Mutating an Antibody Fv Against an Archaeal HicB Antitoxin

Target, an archaeal type II toxin-antitoxin system HicB family antitoxin: MVRCIYAYTVEKLYDNYIVYFPDVNGCEAIIPSKFDILGVASTILGDHLSYLLKSNTQIPNPKYKPRPKTLDNIVDITFD

Starting Fv, numbered sequentially along each chain: VH: QVQLQQSGAELAKPGASVNLSCKASGYNFFTRMIHWVKQRPGQGLEWIGYILPIFGEISYNQQFKDKATLTADKSSSTAYMQLSRLTYEDSSVYYCARVKIIRERRSAVIDVWGTGTTVTVSS VL: DVLMTQIPLSLPVSLGDQASISCRSSQNLLDSNGDDELEWYLQKPGQSPKLLIYKASKRASGVPDRFSGSGSGTDFTLKISRVEAEDLGVYYCFQGLHLPYTFGSGTKLEIK

Modelled complex:
């Protein structure tokens, strides 16, 4: 059981959000803006970390901090 | 080494259905939007729709709503498009394509196109 | 639907010529951040399309600087300063801002 806190960034592009995790290479998505961004970001991160583990890729250490007064936020996630 | 490998050519009769596959490798396909595009011989490109596999989110071009069905399978990293009730006008090359985020420009673009699958509808 | 009109449909050139391709959209492609969401693709004979330009004017990685994009709103131009043999093929503009996403009709760049 591994618990990690990763920051994500958000850009709204018309009817979509561009979401990516600066510390996690390749962990990104374009999602319809109708979705709740926090719940979606958590699901995306959880899936991608599982992908990295199955690919024997090292899980990166969190380093990025959310920028103040932006849509940046964190995901507190536990996975095996 | 990102690749989208599409299934081989399909020969089908009018009224039949075919299932086209698009196998992703070299990245996590499940979180990435995949587009499908039609190209008739010697003609331009038509957007069919996209699927975002992790949420089962699908958007169709209205022209293809009753023609195409998009699905994805996580365990095989494969996206599928079924074309139903085939007519001669469905004879085309069909591409799958993934979207990439260019983080420094905050942009989304189609960066990798599949190898294409030729569908020929003939009596 | 956003109609993407390209002119010309065929552009015969000699190697070393300048080339200019126009794309007009029926709707404004300026997004809420002030960026024009217009892309250019090249499809060489027998190949899948490949991205050249995004956000109307930004070159994709590995694209030579002889390619330049310009325009805003509804009127866009792709220019090639000195055509080389590897530039031959069909050029498409594309908008991915308004559903359904749409491609231009294409412009075939070919030798005179």
């Amino acid at each position: 059981m591994v618990r990690c806190i990763y920051a994500y960034t958000v850009e709204k592009l018309y009817d979509n959000y561009i979401v990516y995790f600066p510390d996690v290479n390749g962990c990104e998505a374009i999602i319809p803006s109708k979705f709740d961004i926090l719940g979606v970001a958590s699901t995306i991160l959880g899936d991608h970390l599982s992908y990295l583990l199955k690919s024997n890729t090292q899980i990166p250490n969190p380093k990025y901090k959310p920028r103040p007064k932006t849509l940046d936020n964190i995901v507190d996630i536990t996975f095996d | 080494q990102v690749q989208l490998q599409q299934s081989g050519a399909e020969l089908a009769k009018p009224g039949a259905s075919v299932n086209l596959s698009c196998k992703a490798s070299g990245y996590n396909f499940f979180t990435r939007m995949i587009h499908w595009v039609k190209q008739r011989p010697g003609q331009g490109l038509e957007w069919i729709g996209y699927i975002l596999p992790i949420f089962g989110e699908i958007s169709y071009n209205q022209q293809f709503k009753d023609k195409a069905t998009l699905t994805a399978d996580k365990s095989s990293s494969t996206a599928y498009m079924q074309l139903s009730r085939l007519t001669y006008e469905d004879s085309s090359v069909y591409y799958c394509a993934r979207v990439k985020i260019i983080r420094e420009r905050r942009s989304a673009v189609i960066d990798v196109w599949g190898t294409g699958t030729t569908v020929t509808v003939s009596s | 639907d956003v109609l993407m009109t390209q002119i010309p449909l065929s552009l015969p050139v000699s190697l070393g010529d300048q080339a200019s391709i126009s794309c007009r959209s029926s709707q404004n492609l300026l997004d809420s951040n002030g960026d024009d969401e217009l892309e250019w693709y090249l499809q060489k004979p027998g190949q899948s399309p490949k991205l050249l330009i995004y956000k109307a004017s930004k070159r994709a990685s590995g694209v030579p600087d002889r390619f330049s994009g310009s325009g805003s709103g509804t009127d866009f131009t792709l220019k090639i300063s000195r055509v080389e043999a590897e530039d031959l093929g069909v050029y498409y503009c594309f908008q991915g801002l308004h559903l359904p996403y749409t491609f231009g009709s294409g412009t075939k760049l070919e030798i005179k």

All structures and binding effects here are computed, not measured.

1. VH Glu57 (CDR-H2) lies against target Pro32 and Phe35 and forms a salt bridge with Lys34. True or false: E57Y weakens predicted binding relative to the starting template?

Result: False, predicted binding strengthens. Tyr57 packs against all three loop residues, so aromatic surface probably outweighs the lost charge pair. This design becomes the template.

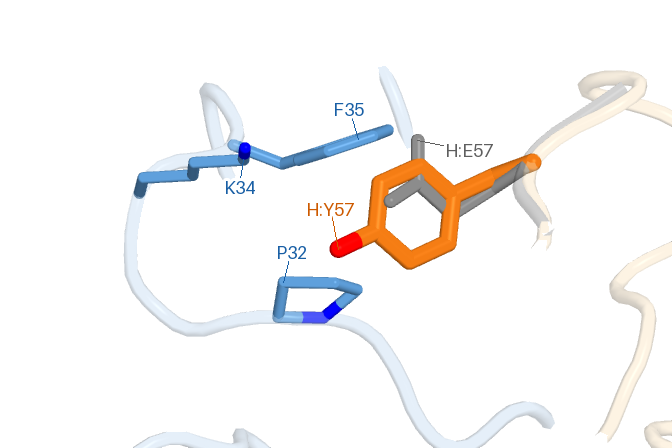
VH E57Y (old side chain gray, new orange) beside target Pro32, Lys34 and Phe35 (blue). Throughout, dashed lines are the polar contacts of just the one model drawn; the text follows the consensus of the predictions, so the two can differ.

2. VH Phe30 (CDR-H1) grazes target Asp47, while VH Ile54 (CDR-H2) rests on helix residues Thr43, Ile44 and Asp47. How do F30L and I54T affect computed affinity?

Result: It falls sharply, and no reliable pose emerges. Smaller, polar threonine may cover the helix poorly, but either mutation could be responsible.

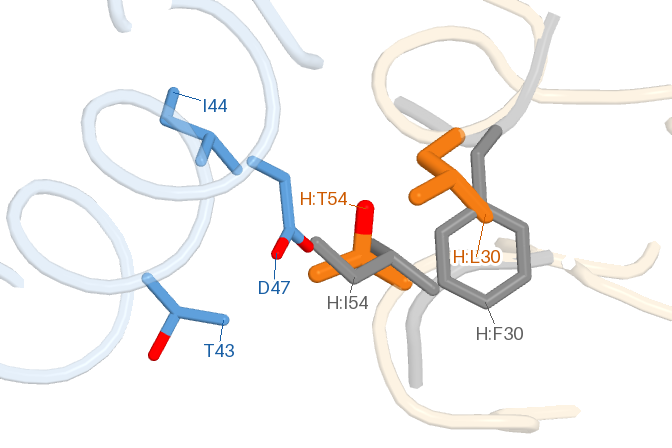
VH I54T and F30L with target Thr43, Ile44 and Asp47.

3. VH Phe55 (CDR-H2) contacts target Phe35, Val40, Thr43 and Ile44. VH Arg103 (CDR-H3) meets target Tyr20, pairs with Glu28 and hydrogen-bonds to nearby backbone. Which way does predicted binding move with F55M and R103S?

Result: Downward. Met55 keeps only Phe35 and Val40, and Ser103 makes no lasting contact. Losing arginine's polar network is a plausible cause, though untested alone.

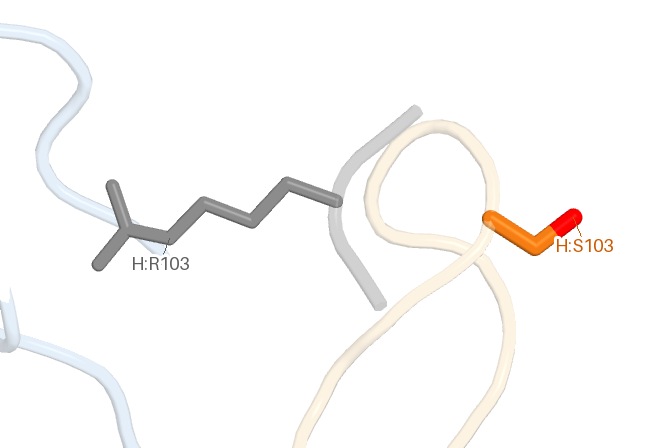
VH R103S, with the old binder overlaid on the new pose and no target residue close enough to draw.

4. VH Gly26 (CDR-H1) brushes target Tyr51, and VL Leu97 (CDR-L3) packs against target Tyr14. Should VH G26D with VL L97R bind worse than the template?

Result: Yes, it is predicted to. Asp26 has no stable contact, Arg97 only skims Tyr14, and VH Asn28 loses its bonds to the target helix. Either new charge may disturb its surroundings.

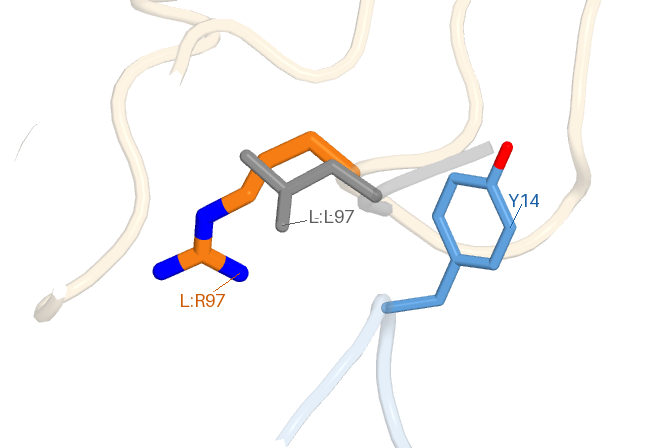
VL L97R near target Tyr14, with the old binder overlaid on the new pose.

5. VH Thr31 (CDR-H1) sits on target Ile44 and Asp47, while VH Lys100 (CDR-H3) hardly reaches target Glu28. Would T31I with K100Q change predicted binding?

Result: Yes, it strengthens. Ile31 additionally reaches target His48, while Gln100 makes no persistent contact. Fuller nonpolar coverage of the helix may help, although neither mutation is isolated. Both enter the template.

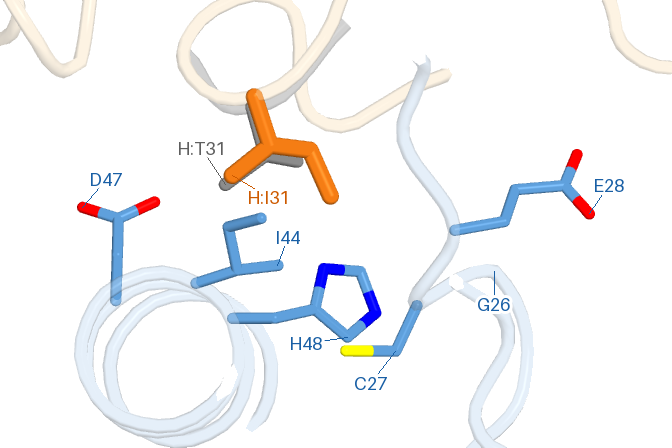
VH T31I with target Glu28, Ile44, Asp47 and His48.

6. VL Asn33 (CDR-L1) lightly touches target Lys12. Does N33Y improve predicted recognition?

Result: No, it is essentially unaffected. Tyr33 packs against Lys12 and hydrogen-bonds to its backbone and to target Glu11, yet these additions bring no evident benefit. The template keeps asparagine.

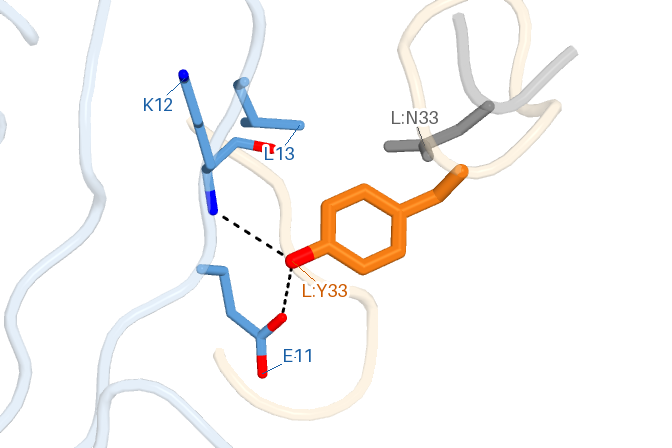
VL N33Y with target Glu11, Lys12 and Leu13.

7. VH Phe55 spans target Phe35, Val40, Thr43 and Ile44. True or false: F55L weakens predicted binding?

Result: False, it barely shifts. Leu55 retains only Phe35 and Val40, suggesting that a smaller hydrophobic side chain suffices. The template stays.

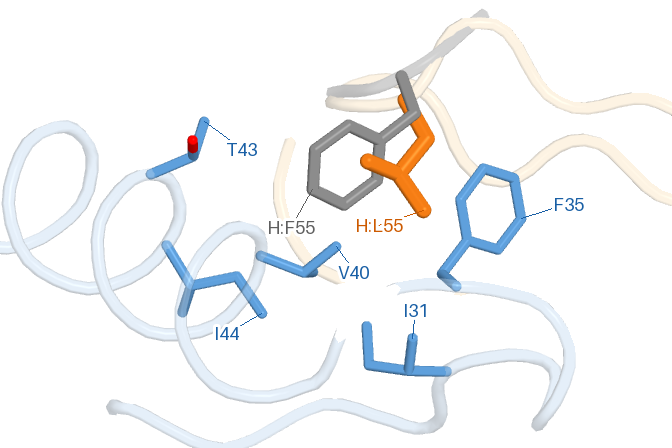
VH F55L with target Phe35, Val40, Thr43 and Ile44.

8. VH Ser107 (CDR-H3) grazes target Ile18, and VL Leu97 leans on target Tyr14. What do VH S107K and VL L97V do to computed affinity?

Result: Nothing discernible, so neither is kept. Lys107 remains peripheral, and Val97 preserves the nonpolar contact with Tyr14, which may be all that site needs.

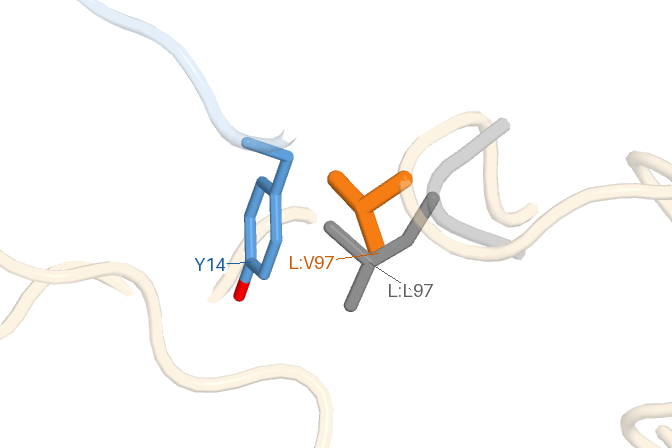
VL L97V beside target Tyr14.

9. VH Arg105 (CDR-H3) has no stable target contact, and VL Tyr101 (CDR-L3) just reaches target Asn16. Where does predicted binding go with VH R105E and VL Y101A?

Result: It stays flat, and the template stands. Neither replacement engages the target, so even a charge reversal seems tolerable at this margin.

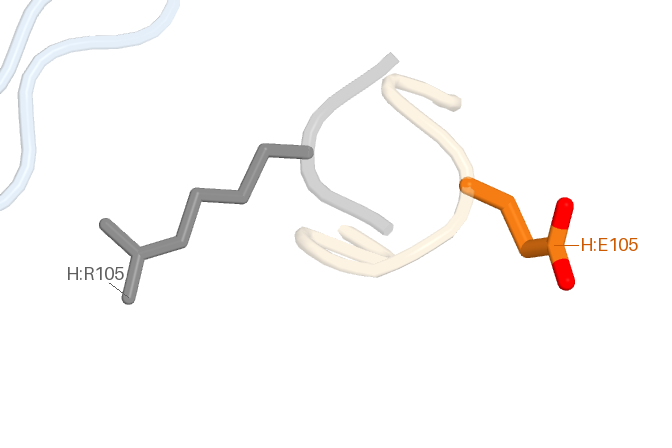
VH R105E, with the old binder overlaid on the new pose and no target residue near enough to show.

10. VH Phe55 and Tyr57 together cover the target's Pro32, Lys34 and Phe35 and the adjoining helix. Should F55S with Y57Q bind worse than the template?

Result: Yes, far worse in the prediction, with no trustworthy pose. Replacing both rings with smaller polar groups probably leaves this largely hydrophobic patch uncovered.

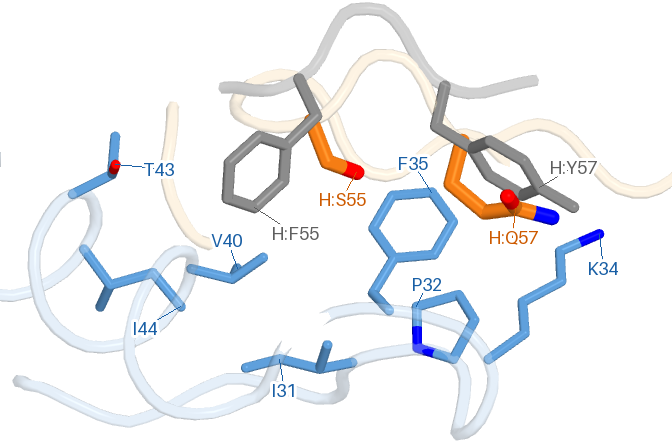
VH Y57Q and F55S with target Pro32, Lys34, Phe35, Val40 and Ile44.

11. VL Tyr101 makes only glancing contact with target Asn16. Would Y101N alter predicted binding?

Result: Essentially no, and it is not kept. Asn101, like alanine earlier, makes no lasting contact, so the ring appears dispensable.

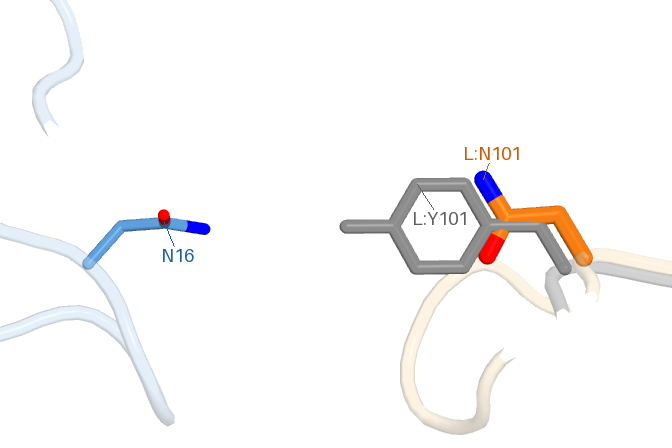
VL Y101N near target Asn16.

12. VH Gly26 skims target Tyr51. VH Asn28 (CDR-H1) packs against that ring and hydrogen-bonds to target Asp47 and His48. Do G26R and N28T improve predicted recognition?

Result: No, it worsens greatly. Arg26 remains marginal, Thr28 disengages, and VH Ile31 loses Asp47 and His48. Asparagine's amide may anchor this loop, though G26R could share the blame.

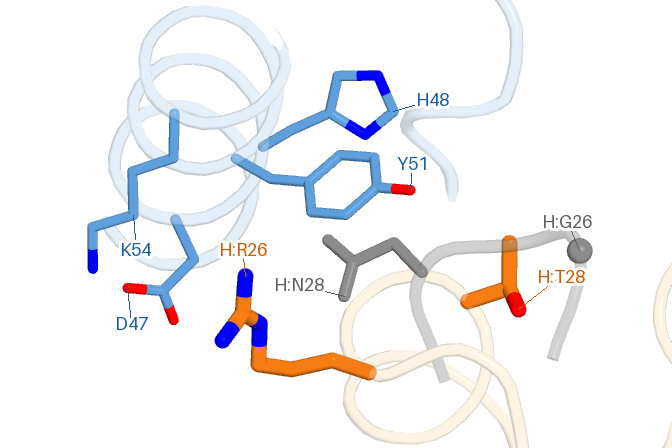
VH N28T and G26R with target Asp47, His48, Tyr51 and Lys54.

13. VH Phe55 bridges target Phe35 and the helix, while VH Val99 (CDR-H3) rests on target Ile30. True or false: F55L with V99W weakens predicted binding?

Result: False, predicted binding improves. Leu55 holds Phe35 and Val40, Trp99 stays on Ile30, and VH Met33 gains target Pro32. Since F55L alone was neutral, tryptophan probably supplies the gain, perhaps by filling space that includes room leucine frees. Both join the template.

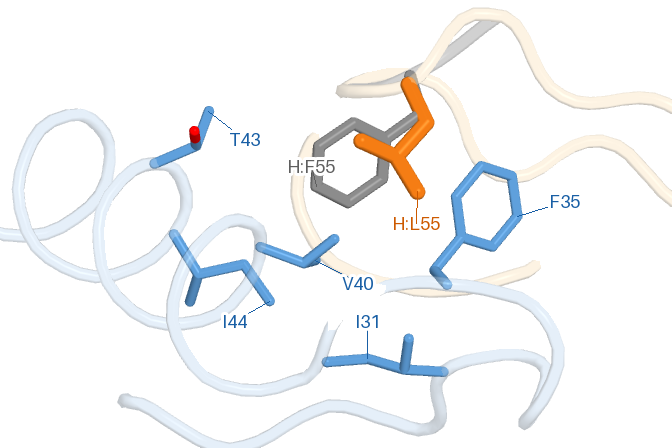
VH F55L amid target Ile31, Phe35, Val40, Thr43 and Ile44.

14. VH Gly26 borders target Tyr51, and VH Arg32 (CDR-H1) forms a salt bridge with target Glu28. How do G26M and R32K affect computed affinity?

Result: There is no clear effect, so the template remains. Met26 stays peripheral, while Lys32 keeps the salt bridge and bonds to Glu28's backbone. Either positive side chain seems adequate.

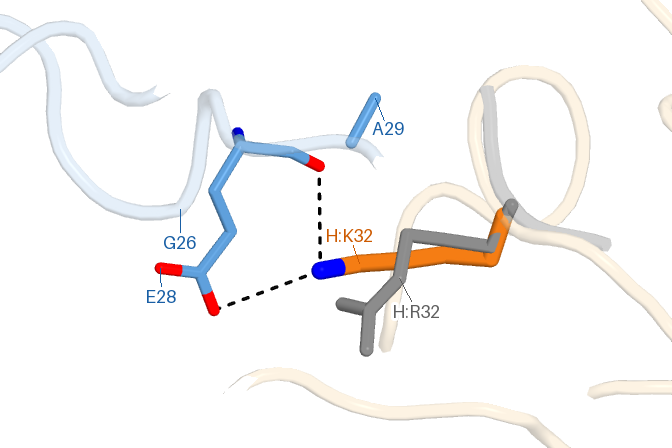
VH R32K with target Gly26, Glu28 and Ala29.

15. VH Phe30 now packs against target Asp47, and VH Leu55 against target Phe35 and Val40. Which way does predicted binding move with F30L and L55F?

Result: Downward. Leu30 keeps Asp47 and Phe55 regains Thr43 and Ile44, but VH Ile31 loses Ile44 and Asp47. Phe30 may support CDR-H1, or Phe55 may fit less well alongside Trp99; this design cannot distinguish the two.

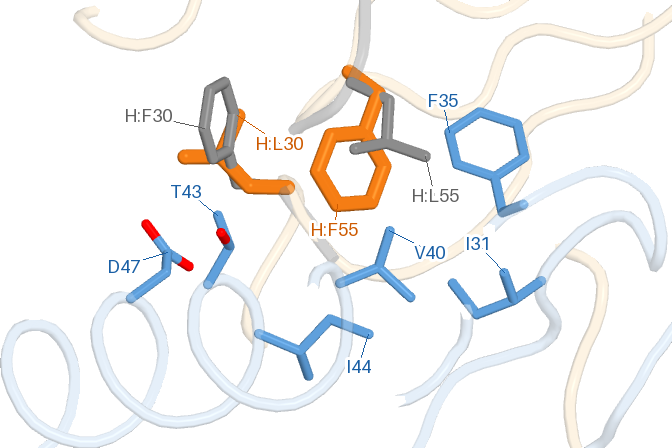
VH L55F and F30L with target Phe35, Val40, Thr43, Ile44 and Asp47.

16. VL Ser32 (CDR-L1) brushes target Lys12 and Tyr14. Should S32G bind worse than the template?

Result: No, predicted binding is about the same, and serine stays. Gly32 makes no stable contact and VL Asn33 loses its bond to Lys12's backbone, suggesting that this edge contributes little.

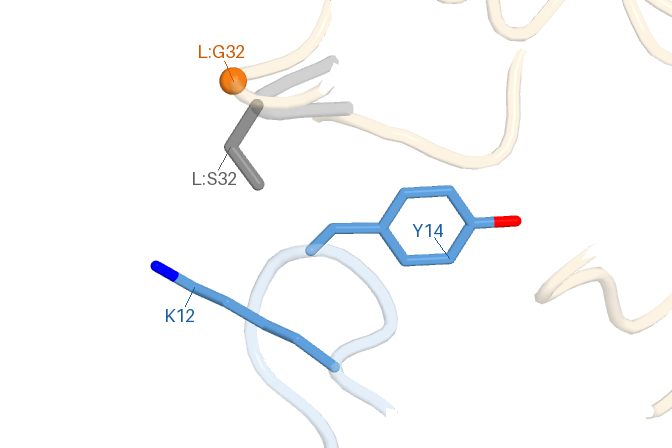
VL S32G near target Lys12 and Tyr14.

Design 13 is the best overall, carrying VH T31I, F55L, E57Y, V99W and K100Q. It has a confidently modelled interface and is predicted to bind far better than the start.

Final sequence: VH: QVQLQQSGAELAKPGASVNLSCKASGYNFFIRMIHWVKQRPGQGLEWIGYILPILGYISYNQQFKDKATLTADKSSSTAYMQLSRLTYEDSSVYYCARWQIIRERRSAVIDVWGTGTTVTVSS VL: DVLMTQIPLSLPVSLGDQASISCRSSQNLLDSNGDDELEWYLQKPGQSPKLLIYKASKRASGVPDRFSGSGSGTDFTLKISRVEAEDLGVYYCFQGLHLPYTFGSGTKLEIK

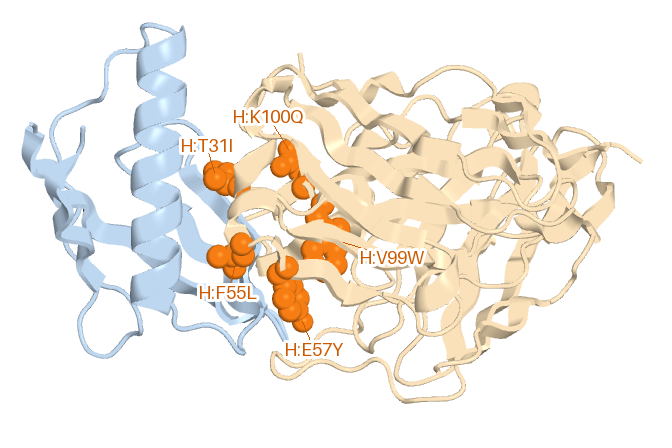
The final complex, with the target pale blue, the binder pale orange and mutated side chains as orange spheres.

The predictions favor hydrophobic coverage by VH: tyrosine at 57 over the target's Pro32 to Phe35 loop, leucine at 55 on target Phe35 and Val40, tryptophan at 99 on target Ile30, and isoleucines at 31 and 54 along the helix. They also favor retaining VH Phe30, VH Asn28 for hydrogen bonds to target Asp47 and His48, arginine or lysine at VH 32 opposite target Glu28, and VH Arg103 beside target Tyr20. Leucine or valine at VL 97 suits target Tyr14, while the changes tried at VL 32, 33 and 101 matter little.

The predictions disfavor small polar replacements at VH 28, 54, 55, 57 and 103, leucine at VH 30, and charges at VH 26 or VL 97. These warnings all come from paired mutations, so each individual position's share remains uncertain.